# Supplementary Note: Sequence Changes at an Antibody Fv Interface with MobB

## The starting design and how it sits

The target is molybdopterin-guanine dinucleotide biosynthesis protein B (MobB) from Pseudomonadota, possibly one domain of it. The binder is an antibody Fv with a heavy chain (HC) and a light chain (LC), each numbered sequentially. Every structure and every ranking below is computed; nothing was tested at the bench.

Target sequence: MNPPVVCFVGPSGSGKTTLLEKVVAILSNQGIKVATLKQTHHPVEWDTPGKDTFRMRRAGAAVTLLATPHATFLAQPAAAPQPLEALLPLLPPADLVLAEGFKSSPFPKLAVLRAAHPWNPGDLIHVVALACDLPPSDAPWRHLDINAPAAVAAWLQERLP

Starting design, HC and LC: VH: EVQLVESGGGLVQPGGSLRLSCAASGFTFSGYPMHWVRQAPGKGLEWVASIIVPSGKTSYADSVKGRFTISADTSKNTAYLQMNSLRAEDTAVYYCAREGENLRTYIYFLYWGQGTLVTVSS VL: DIQMTQSPSSLSASVGDRVTITCRASQSFIYFIAWYQQKPGKAPKLLIYSATDLQSGVPSRFSGSRSGTDFTLTISSLQPEDFATYYCQQAYSTPYTFGQGTKVEIK

In silico complex, binder last:
């Protein structure tokens, strides 16, 4: 069975990363296996120049894997940004997938909204709730408190199979 | 209980206009995309239009673009399909549909009305 | 636009038969396929979502599978109430598109 996917969306400064981090911690402490994904449009070099893995990637390796005593790191080159659904097969089995970004995907979205950094989630499809500090008047979505990550975690758990 | 009830179908001449309604109950209308899907007699299903509530952002099938307008009135829990410049090929049963509410069914048409027949004939 | 090519257009089967219906998508994607059942004079009913997941209240004799761009609906042991028309549908992007339908008739 495919794991549920929820995208946390909002502009820089909305607090989505901080909220997501706290929600992951709460769910993980409850024994829920959470996988996370993040989309960035900025170039990122995550490996150290001169290291063996960096050199193999520059030499044109199709895939590089680094195994340490405590973690596995996999790097796959991509010619173009990948849609969320194409990345899901890369994940080990999980109970829930929480993505940061991917606002244009068909997956459900939790819109993160601060009054100090206003934006309108109304043009996005499949917004299922707002996590906000000051609820907008007459907004139709379920409101969750951005400062209460336990309530967000509980709301997500209610919607698991 | 979620219910969708279509109305407004009937016989109309080519070039005419008709307005369909989809009255919703058993849920908060705002926050769910609403859809129209049609089925010509003896034929398959064809998606017609969608509206995102409350933004009002709409999408249309190419076959109806420029002639049909989907809208919603959240105070009445009702979606509408205004059909103008009707053609014989628009003859169909018109269903309204809503997506599911859990994190897995939230893009698929879980709830359907019973449909309303539109016949375009001289 | 994503084309959904469904086959066969009709089939005849007896109660207890295993029935297989195939839908091919014109684009590669992993999820975003639904299967619907429709009986004459009734609205469609969601059976399978996300290619493989069974909707609540749908009997376990129904199953969905995916291989590449081919999606399959299987009825493991056909029952009298399963004689109907079946449609696949992509929910990836507008225009949302349906397969042409498969009418399952009693032999």
């Amino acid at each position: 069975m495919n794991p549920p996917v929820v995208c946390f969306v909002g502009p820089s400064g909305s607090g989505k990363t901080t909220l997501l981090e706290k929600v992951v911690a709460i769910l993980s402490n409850q024994g829920i296996k959470v996988a996370t994904l993040k989309q960035t449009h900025h170039p990122v070099e995550w490996d150290t120049p001169g290291k063996d893995t960096f050199r193999m990637r520059r030499a044109g390796a199709a895939v590089t894997l680094l195994a340490t005593p405590h973690a596995t790191f996999l790097a796959q080159p991509a010619a173009a940004p990948q849609p969320l659904e194409a990345l899901l097969p890369l994940l080990p089995p999980a109970d829930l997938v929480l993505a940061e970004g991917f606002k244009s995907s068909p997956f459900p979205k939790l819109a993160v909204l601060r009054a100090a950094h206003p934006w309108n989630p109304g043009d996005l499809i499949h917004v299922v709730a707002l996590a906000c500090d000051l609820p907008p008047s007459d907004a139709p979505w379920r409101h969750l408190d951005i400062n209460a990550p336990a309530a967000v975690a509980a709301w997500l758990q209610e919607r698991l199979p | 209980e979620v219910q969708l009830v279509e109305s407004g179908g009937g016989l109309v001449q080519p070039g005419g206009s008709l307005r369909l309604s989809c009255a919703a109950s058993g849920f908060t209308f705002s926050g769910y995309p609403m859809h129209w899907v049609r089925q010509a007699p003896g034929k398959g299903l064809e998606w017609v239009a969608s509206i995102i509530v409350p933004s009002g952002k709409t999408s249309y099938a190419d076959s109806v673009k420029g002639r049909f307008t989907i809208s919603a009135d959240t105070s009445k829990n009702t979606a509408y399909l205004q059909m103008n410049s009707l053609r014989a090929e628009d003859t169909a049963v018109y269903y309204c549909a809503r997506e599911g509410e859990n994190l897995r069914t939230y893009i698929y048409f879980l709830y359907w009305g019973q449909g309303t027949l539109v016949t375009v004939s001289s | 636009d994503i084309q959904m090519t469904q086959s066969p257009s009709s089939l005849s089967a007896s109660v207890g038969d295993r029935v297989t219906i195939t839908c091919r998508a014109s684009q590669s994607f992993i999820y975003f396929i639904a299967w619907y059942q429709q009986k004459p004079g009734k609205a469609p009913k969601l059976l399978i979502y996300s290619a493989t997941d069974l909707q609540s209240g749908v009997p376990s004799r129904f199953s969905g599978s995916r291989s590449g761009t081919d999606f399959t609906l299987t009825i493991s042991s056909l029952q009298p109430e399963d004689f109907a028309t079946y449609y696949c549908q992509q929910a990836y992007s507008t225009p949302y598109t349906f397969g042409q339908g498969t009418k399952v008739e009693i032999k």

Residues labelled HC or LC belong to the binder; all others belong to the target.

CDR-H3 supplies much of the modelled interface. HC Leu103 sits among Pro4, Val6, Pro108 and Arg159, while HC Arg104 lies along Met1, Pro4 and Pro161. HC Tyr106 contacts Pro108, His126 and Val128, and its side chain hydrogen-bonds to the backbone of Val127. HC Glu99 hydrogen-bonds to His126. CDR-H2 covers Gly122, Ile125, Pro140 and Trp141. The light chain meets the target's N-terminus and the helix residues Glu85, Leu88 and Pro89, with LC Phe32 against Glu85, Pro106 and Phe107.

## CDR-H1, CDR-L2 and the CDR-H3 tip

The first mutant is HC G31A. HC Gly31, in CDR-H1, has no side chain and only grazes target Pro140. The mutant is predicted to bind better than the starting design and becomes the best design so far. HC Ala31 now rests against Pro140, and its small nonpolar methyl group probably suits that nonpolar surface.

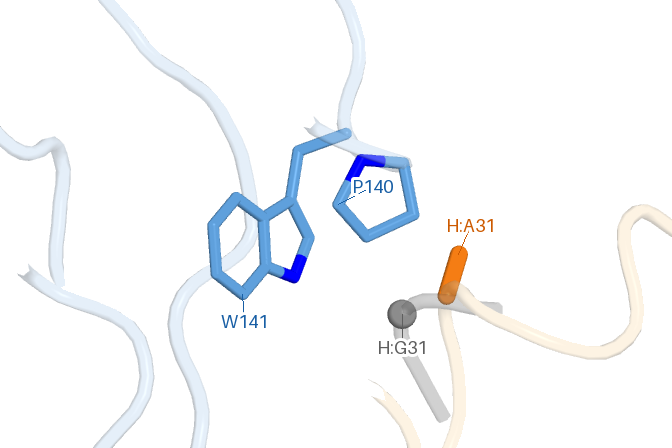
HC G31A beside target Pro140 and Trp141, with the old side chain in gray, the new one in orange and the target residues in blue. Only one of the repeated predictions is pictured each time, with dashes for its possible hydrogen bonds; a bond that most other predictions lack is treated as absent in the text.

The next mutant joins HC R104Y and LC D53V. HC Arg104 contacts Met1, Pro4 and Pro161; LC Asp53, in CDR-L2, contacts Met1. The pair ranks far worse, so neither replacement is kept. The model no longer places the complex with confidence, leaving no new contacts to interpret. Each replacement removes a charged side chain near the target's N-terminus, which may matter, but the two effects cannot be separated.

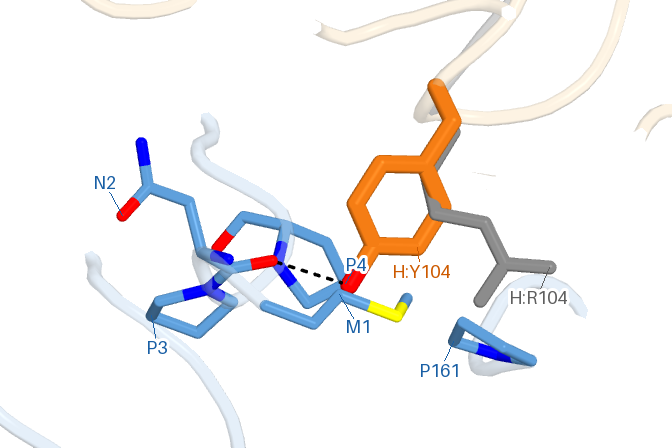
HC R104Y near target Met1, Asn2, Pro3, Pro4 and Pro161.

HC Y106R changes a CDR-H3 residue that lies against Pro108 and His126. This mutant scores far above the best design so far and replaces it. HC Arg106 reaches Pro108, His126 and Val128, and its side chain hydrogen-bonds to the backbone of Val127. Elsewhere, HC Ile107 gains contact with Phe107, and LC Asp53 gains both contact and a hydrogen bond with Asn2. A likely reason is that arginine pairs a long, flexible stem with a polar end.

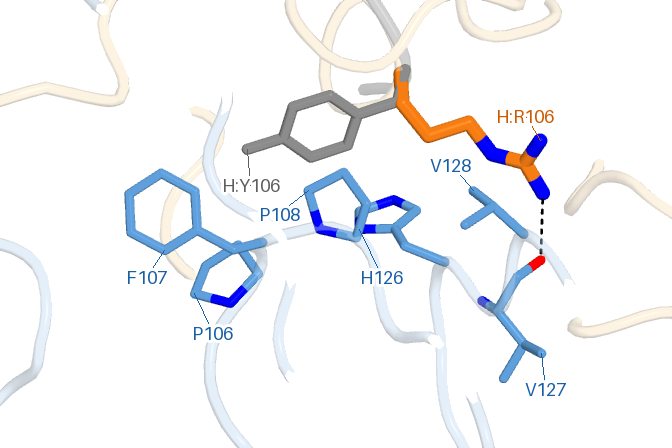
HC Y106R among target Pro106, Phe107, Pro108, His126, Val127 and Val128.

## The Ile125 and His126 edge

HC P33I alters a CDR-H1 residue that makes only marginal contact with Ile125 and His126. The mutant ranks about level with the best design so far and is not carried forward. HC Ile33 does settle against Ile125, but HC Ser30 loses Pro140 and LC Tyr92 loses its hydrogen bond to Glu85. The gain may simply be offset by these losses.

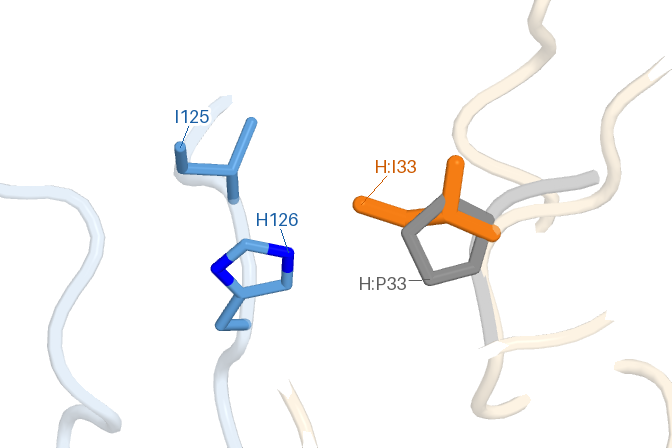
HC P33I facing target Ile125 and His126.

HC E99D shortens a CDR-H3 acid that both hydrogen-bonds to His126 and lies against it. It is expected neither to help nor to hurt appreciably, and HC Glu99 stays. HC Asp99 keeps the hydrogen bond but not the closer packing, and LC Tyr92 again loses its bond to Glu85. Keeping the same charge probably preserves most of the interaction.

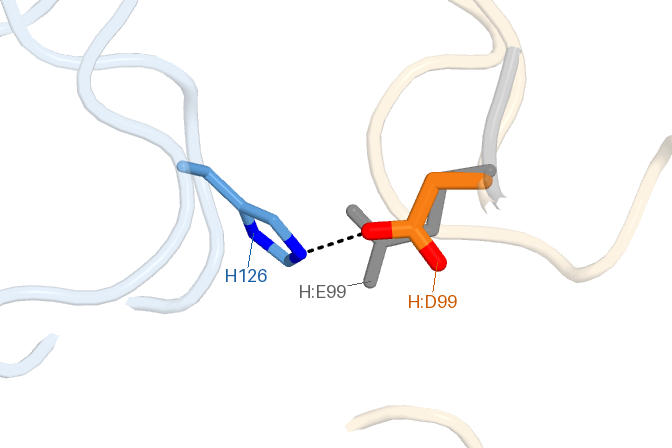
HC E99D next to target His126.

## CDR-H2 over Trp141, with CDR-H3 and the light chain

The mutant HC P54Y/L103E changes two loops. HC Pro54, in CDR-H2, touches Trp141; HC Leu103 contacts Pro4, Val6, Pro108 and Arg159. Together the replacements rank worse and are dropped. HC Tyr54 spreads over Gly122, Asp138, Ala139, Pro140 and Trp141, with a hydrogen bond to Asp138. HC Glu103 forms a salt bridge with Arg159 and a hydrogen bond from its own backbone to His126, yet loses Pro4 and Val6. HC Ser30, Ile52 and Glu99 also lose contacts. A charged side chain in place of a nonpolar one may be costly here, though the pair does not show which replacement hurts.

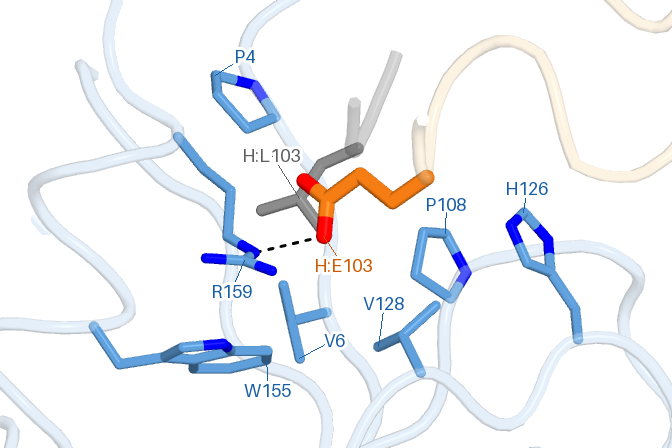
HC L103E, from the double mutant, near target Pro4, Val6, Pro108, His126, Val128, Trp155 and Arg159.

HC P54I revisits the residue touching Trp141, this time alone. The mutant scores neither clearly above nor clearly below the best design so far, which is retained. HC Ile54 contacts Gly122, Pro140 and Trp141, and HC Thr28 picks up Pro140. The added contacts do not explain why the ranking fails to move.

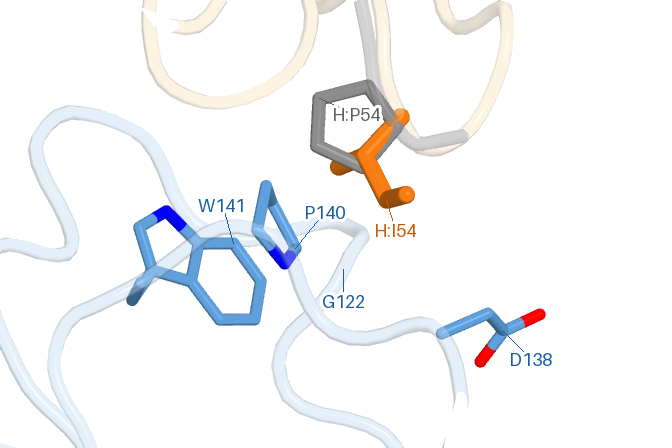
HC P54I by target Gly122, Asp138, Pro140 and Trp141.

HC T28F/E99D pairs a CDR-H1 residue that skims Pro140 with the acid that hydrogen-bonds to His126. The double mutant is predicted to bind worse and is set aside. HC Phe28 gains contact with Pro140, but HC Asp99 now has only a slight touch on His126. HC Lys57 gains Asp123 while HC Ser55 loses it, and LC Tyr92 loses its bond to Glu85. Since E99D alone is about neutral, the large aromatic ring at position 28, or the combination, is the likelier source of harm.

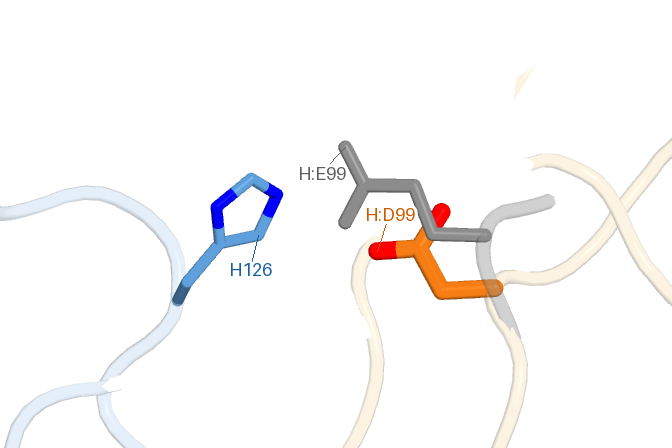
HC E99D, from the double mutant, near target His126.

The next mutant combines HC P54V with LC I30Y. HC Pro54 touches Trp141, and LC Ile30, in CDR-L1, touches Pro89. The pair ranks better, and both replacements enter the best design so far. HC Val54 reaches Gly122, Pro140 and Trp141; LC Tyr30 reaches Glu85, Leu88 and Pro89. HC Ile52 gives up Ile125, and LC Tyr31 gives up Leu88. The larger, aromatic LC Tyr30 may contribute more, since the similar HC P54I is neutral alone, but neither replacement here is tested singly.

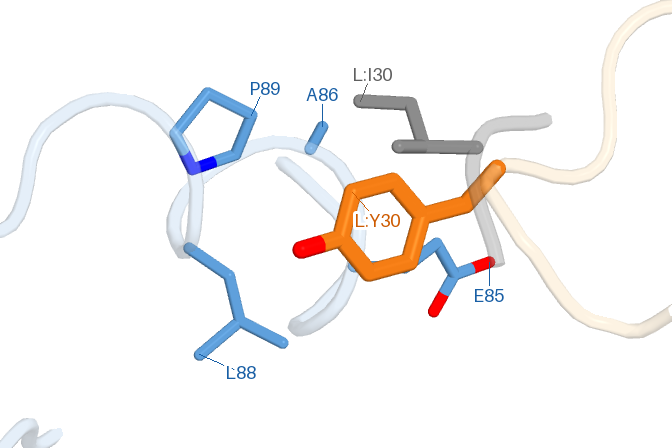
LC I30Y against target Glu85, Ala86, Leu88 and Pro89.

## The CDR-H3 base, Asp123 and the Phe107 patch

HC L110E places a charge at a CDR-H3 position with no steady target contact. The mutant ranks on a par with the best design so far, and HC Leu110 remains. HC Glu110 makes no steady contact either, consistent with a position outside the interface.

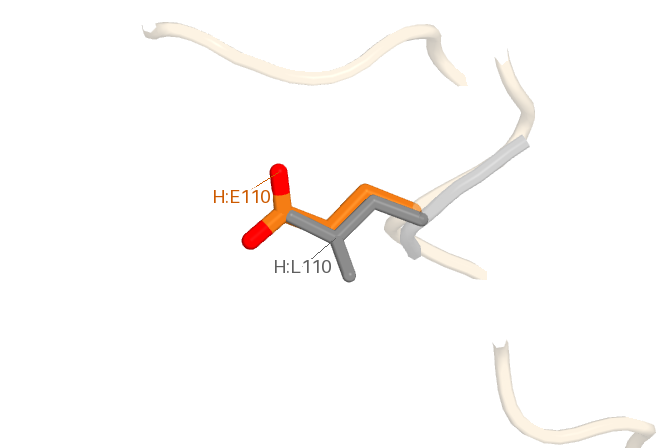
HC L110E, with no target residue close enough to be drawn.

In HC K57Y/LC F32H, HC Lys57 lies at the fringe of Asp123, whereas LC Phe32 sits firmly against Glu85, Pro106 and Phe107. The double mutant scores far below the best design so far and is rejected. No reliable placement of the complex emerges. Losing the positive charge near Asp123, or exchanging a nonpolar ring for a more polar one, could contribute; the pair leaves this open.

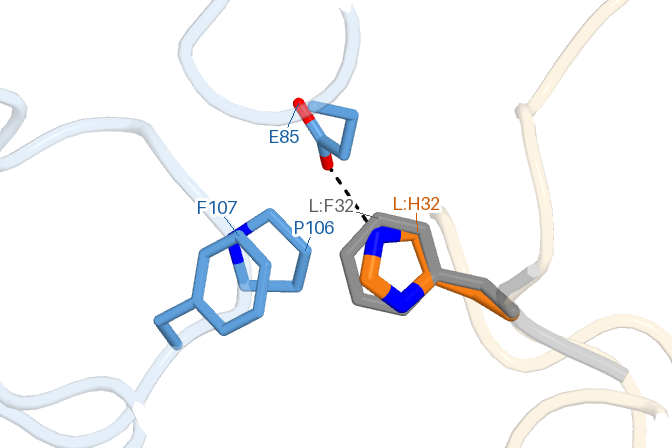
LC F32H, from the double mutant, near target Glu85, Pro106 and Phe107.

HC I52W/L103M changes CDR-H2 and CDR-H3 together. HC Ile52 lightly brushes Gly122, Asp123, Leu124 and Ile125, while HC Leu103 contacts Pro4, Val6, Pro108, Val128, Trp155 and Arg159. This mutant is expected to hurt badly, and neither replacement is kept. Its predicted pose is not dependable, so the contacts offer no explanation. The bulk of tryptophan is one possible cause, but the effect of methionine is not isolated.

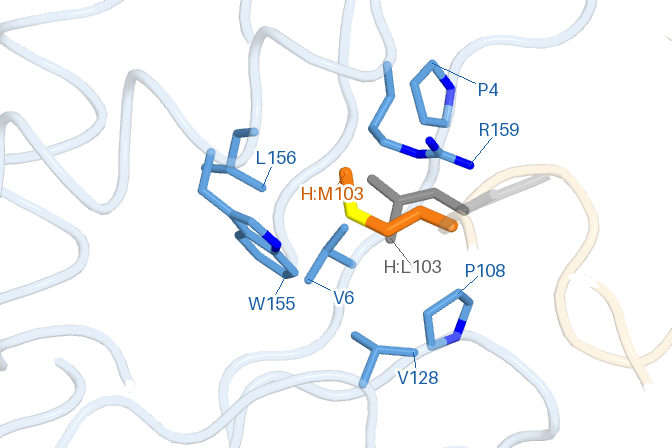
HC L103M, from the double mutant, among target Pro4, Val6, Pro108, Val128, Trp155, Leu156 and Arg159.

## CDR-H1 and CDR-H3 revisited

HC P33I/N102S changes two residues that have no steady target contact in the best design so far. The mutant is predicted to bind better, and both replacements are carried forward. HC Ile33 meets Ile125, a match of nonpolar side chains, and HC Ile52 gains Asp123; HC Ser102 still touches nothing steadily. HC P33I is neutral alone in an earlier background, so the benefit may come from N102S, the pairing or the changed surroundings.

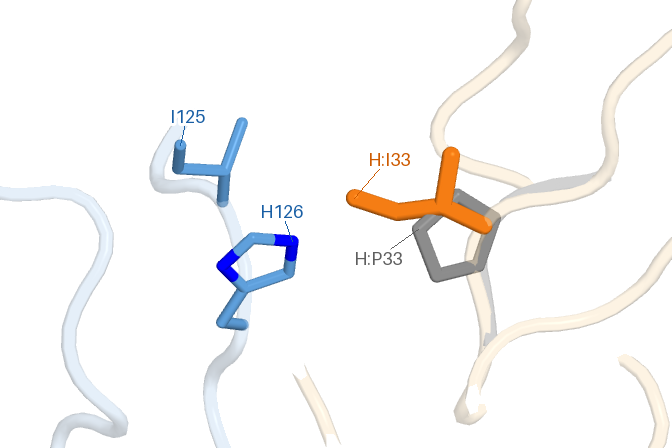
HC P33I, from the double mutant, facing target Ile125 and His126.

HC L103P alters only the CDR-H3 residue held among Pro4, Val6, Val128, Trp155 and Arg159. The mutant ranks far worse, and HC Leu103 is retained. The complex cannot be placed with confidence. Proline is shorter and more rigid than leucine, so it probably cannot fill the same space or let the loop keep its shape.

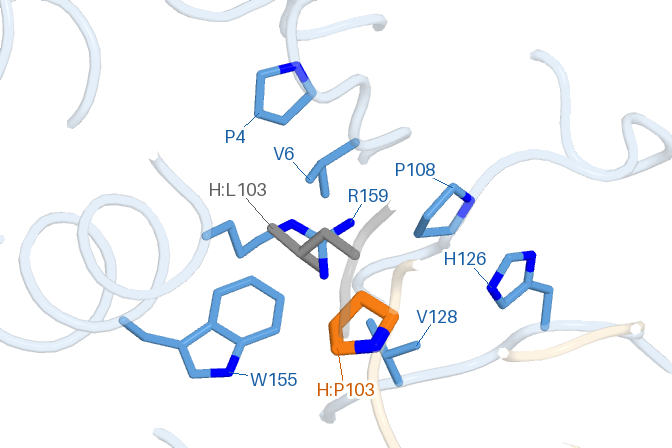
HC L103P near target Pro4, Val6, Pro108, His126, Val128, Trp155 and Arg159.

HC I33L exchanges one nonpolar side chain for another where HC Ile33 meets Ile125. The result is about even, and HC Ile33 stays. HC Leu33 keeps the Ile125 contact and HC Ile52 regains it, while HC Glu99 loses its hydrogen bond to His126 and HC Leu103 loses Val128. The similar size and polarity of the two side chains probably account for the small effect.

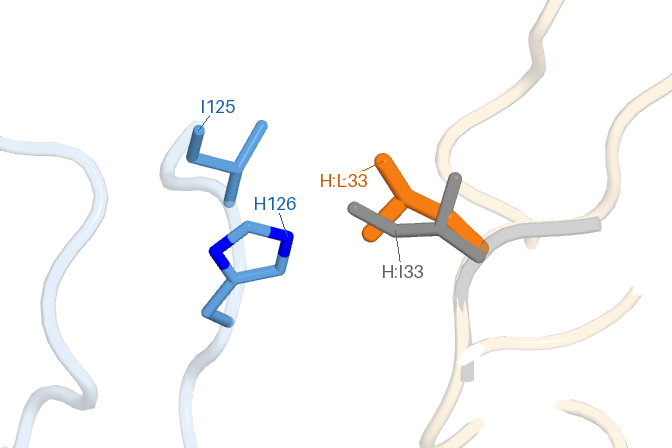
HC I33L beside target Ile125 and His126.

The best design overall therefore carries HC G31A, P33I, P54V, N102S and Y106R, with LC I30Y. It is predicted to bind far better than the starting design, through a confidently modelled interface.

Final design, HC and LC: VH: EVQLVESGGGLVQPGGSLRLSCAASGFTFSAYIMHWVRQAPGKGLEWVASIIVVSGKTSYADSVKGRFTISADTSKNTAYLQMNSLRAEDTAVYYCAREGESLRTRIYFLYWGQGTLVTVSS VL: DIQMTQSPSSLSASVGDRVTITCRASQSFYYFIAWYQQKPGKAPKLLIYSATDLQSGVPSRFSGSRSGTDFTLTISSLQPEDFATYYCQQAYSTPYTFGQGTKVEIK

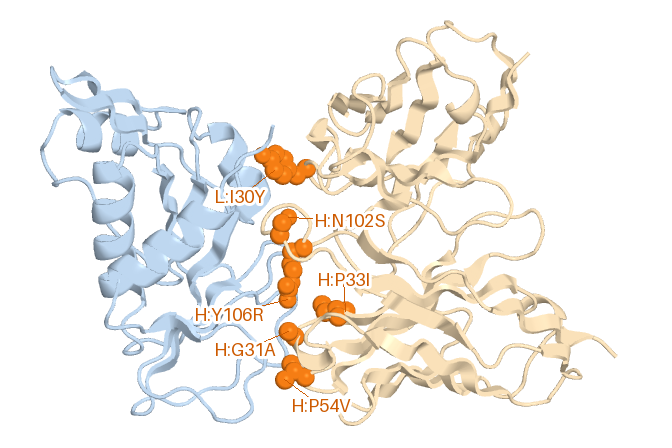
The whole final complex, with the target in pale blue, the binder in pale orange and the side chains that differ from the start as orange spheres.

## What this target wants from a binder

The predictions favor a CDR-H3 that joins nonpolar filling to well-placed polar groups. Leucine at HC 103 suits the site formed by Pro4, Val6, Val128, Trp155 and Arg159. Proline there is clearly unfavorable, while glutamate and methionine appear only in losing pairs. Arginine at HC 106 is the strongest single gain, touching His126 and Val128 while bonding to the Val127 backbone. An acid at HC 99 serves His126, and aspartate alone is nearly equivalent to glutamate.

Around Pro140 and Trp141, small nonpolar side chains look suitable: alanine at HC 31 helps alone, and valine at HC 54 belongs to a winning pair. Isoleucine at HC 54 is merely neutral, so more contact is not reliably better. Isoleucine or leucine at HC 33 can meet Ile125, without a proven benefit from either alone.

On the light chain, tyrosine at position 30 fits Glu85, Leu88 and Pro89, though its gain comes alongside HC P54V. Keeping LC Phe32 against Pro106 and Phe107, and HC Arg104 and LC Asp53 near the N-terminus, is the cautious choice, because their replacements fail only in pairs. The same caution applies to bulky aromatics at HC 28 and HC 52, and to losing the lysine at HC 57.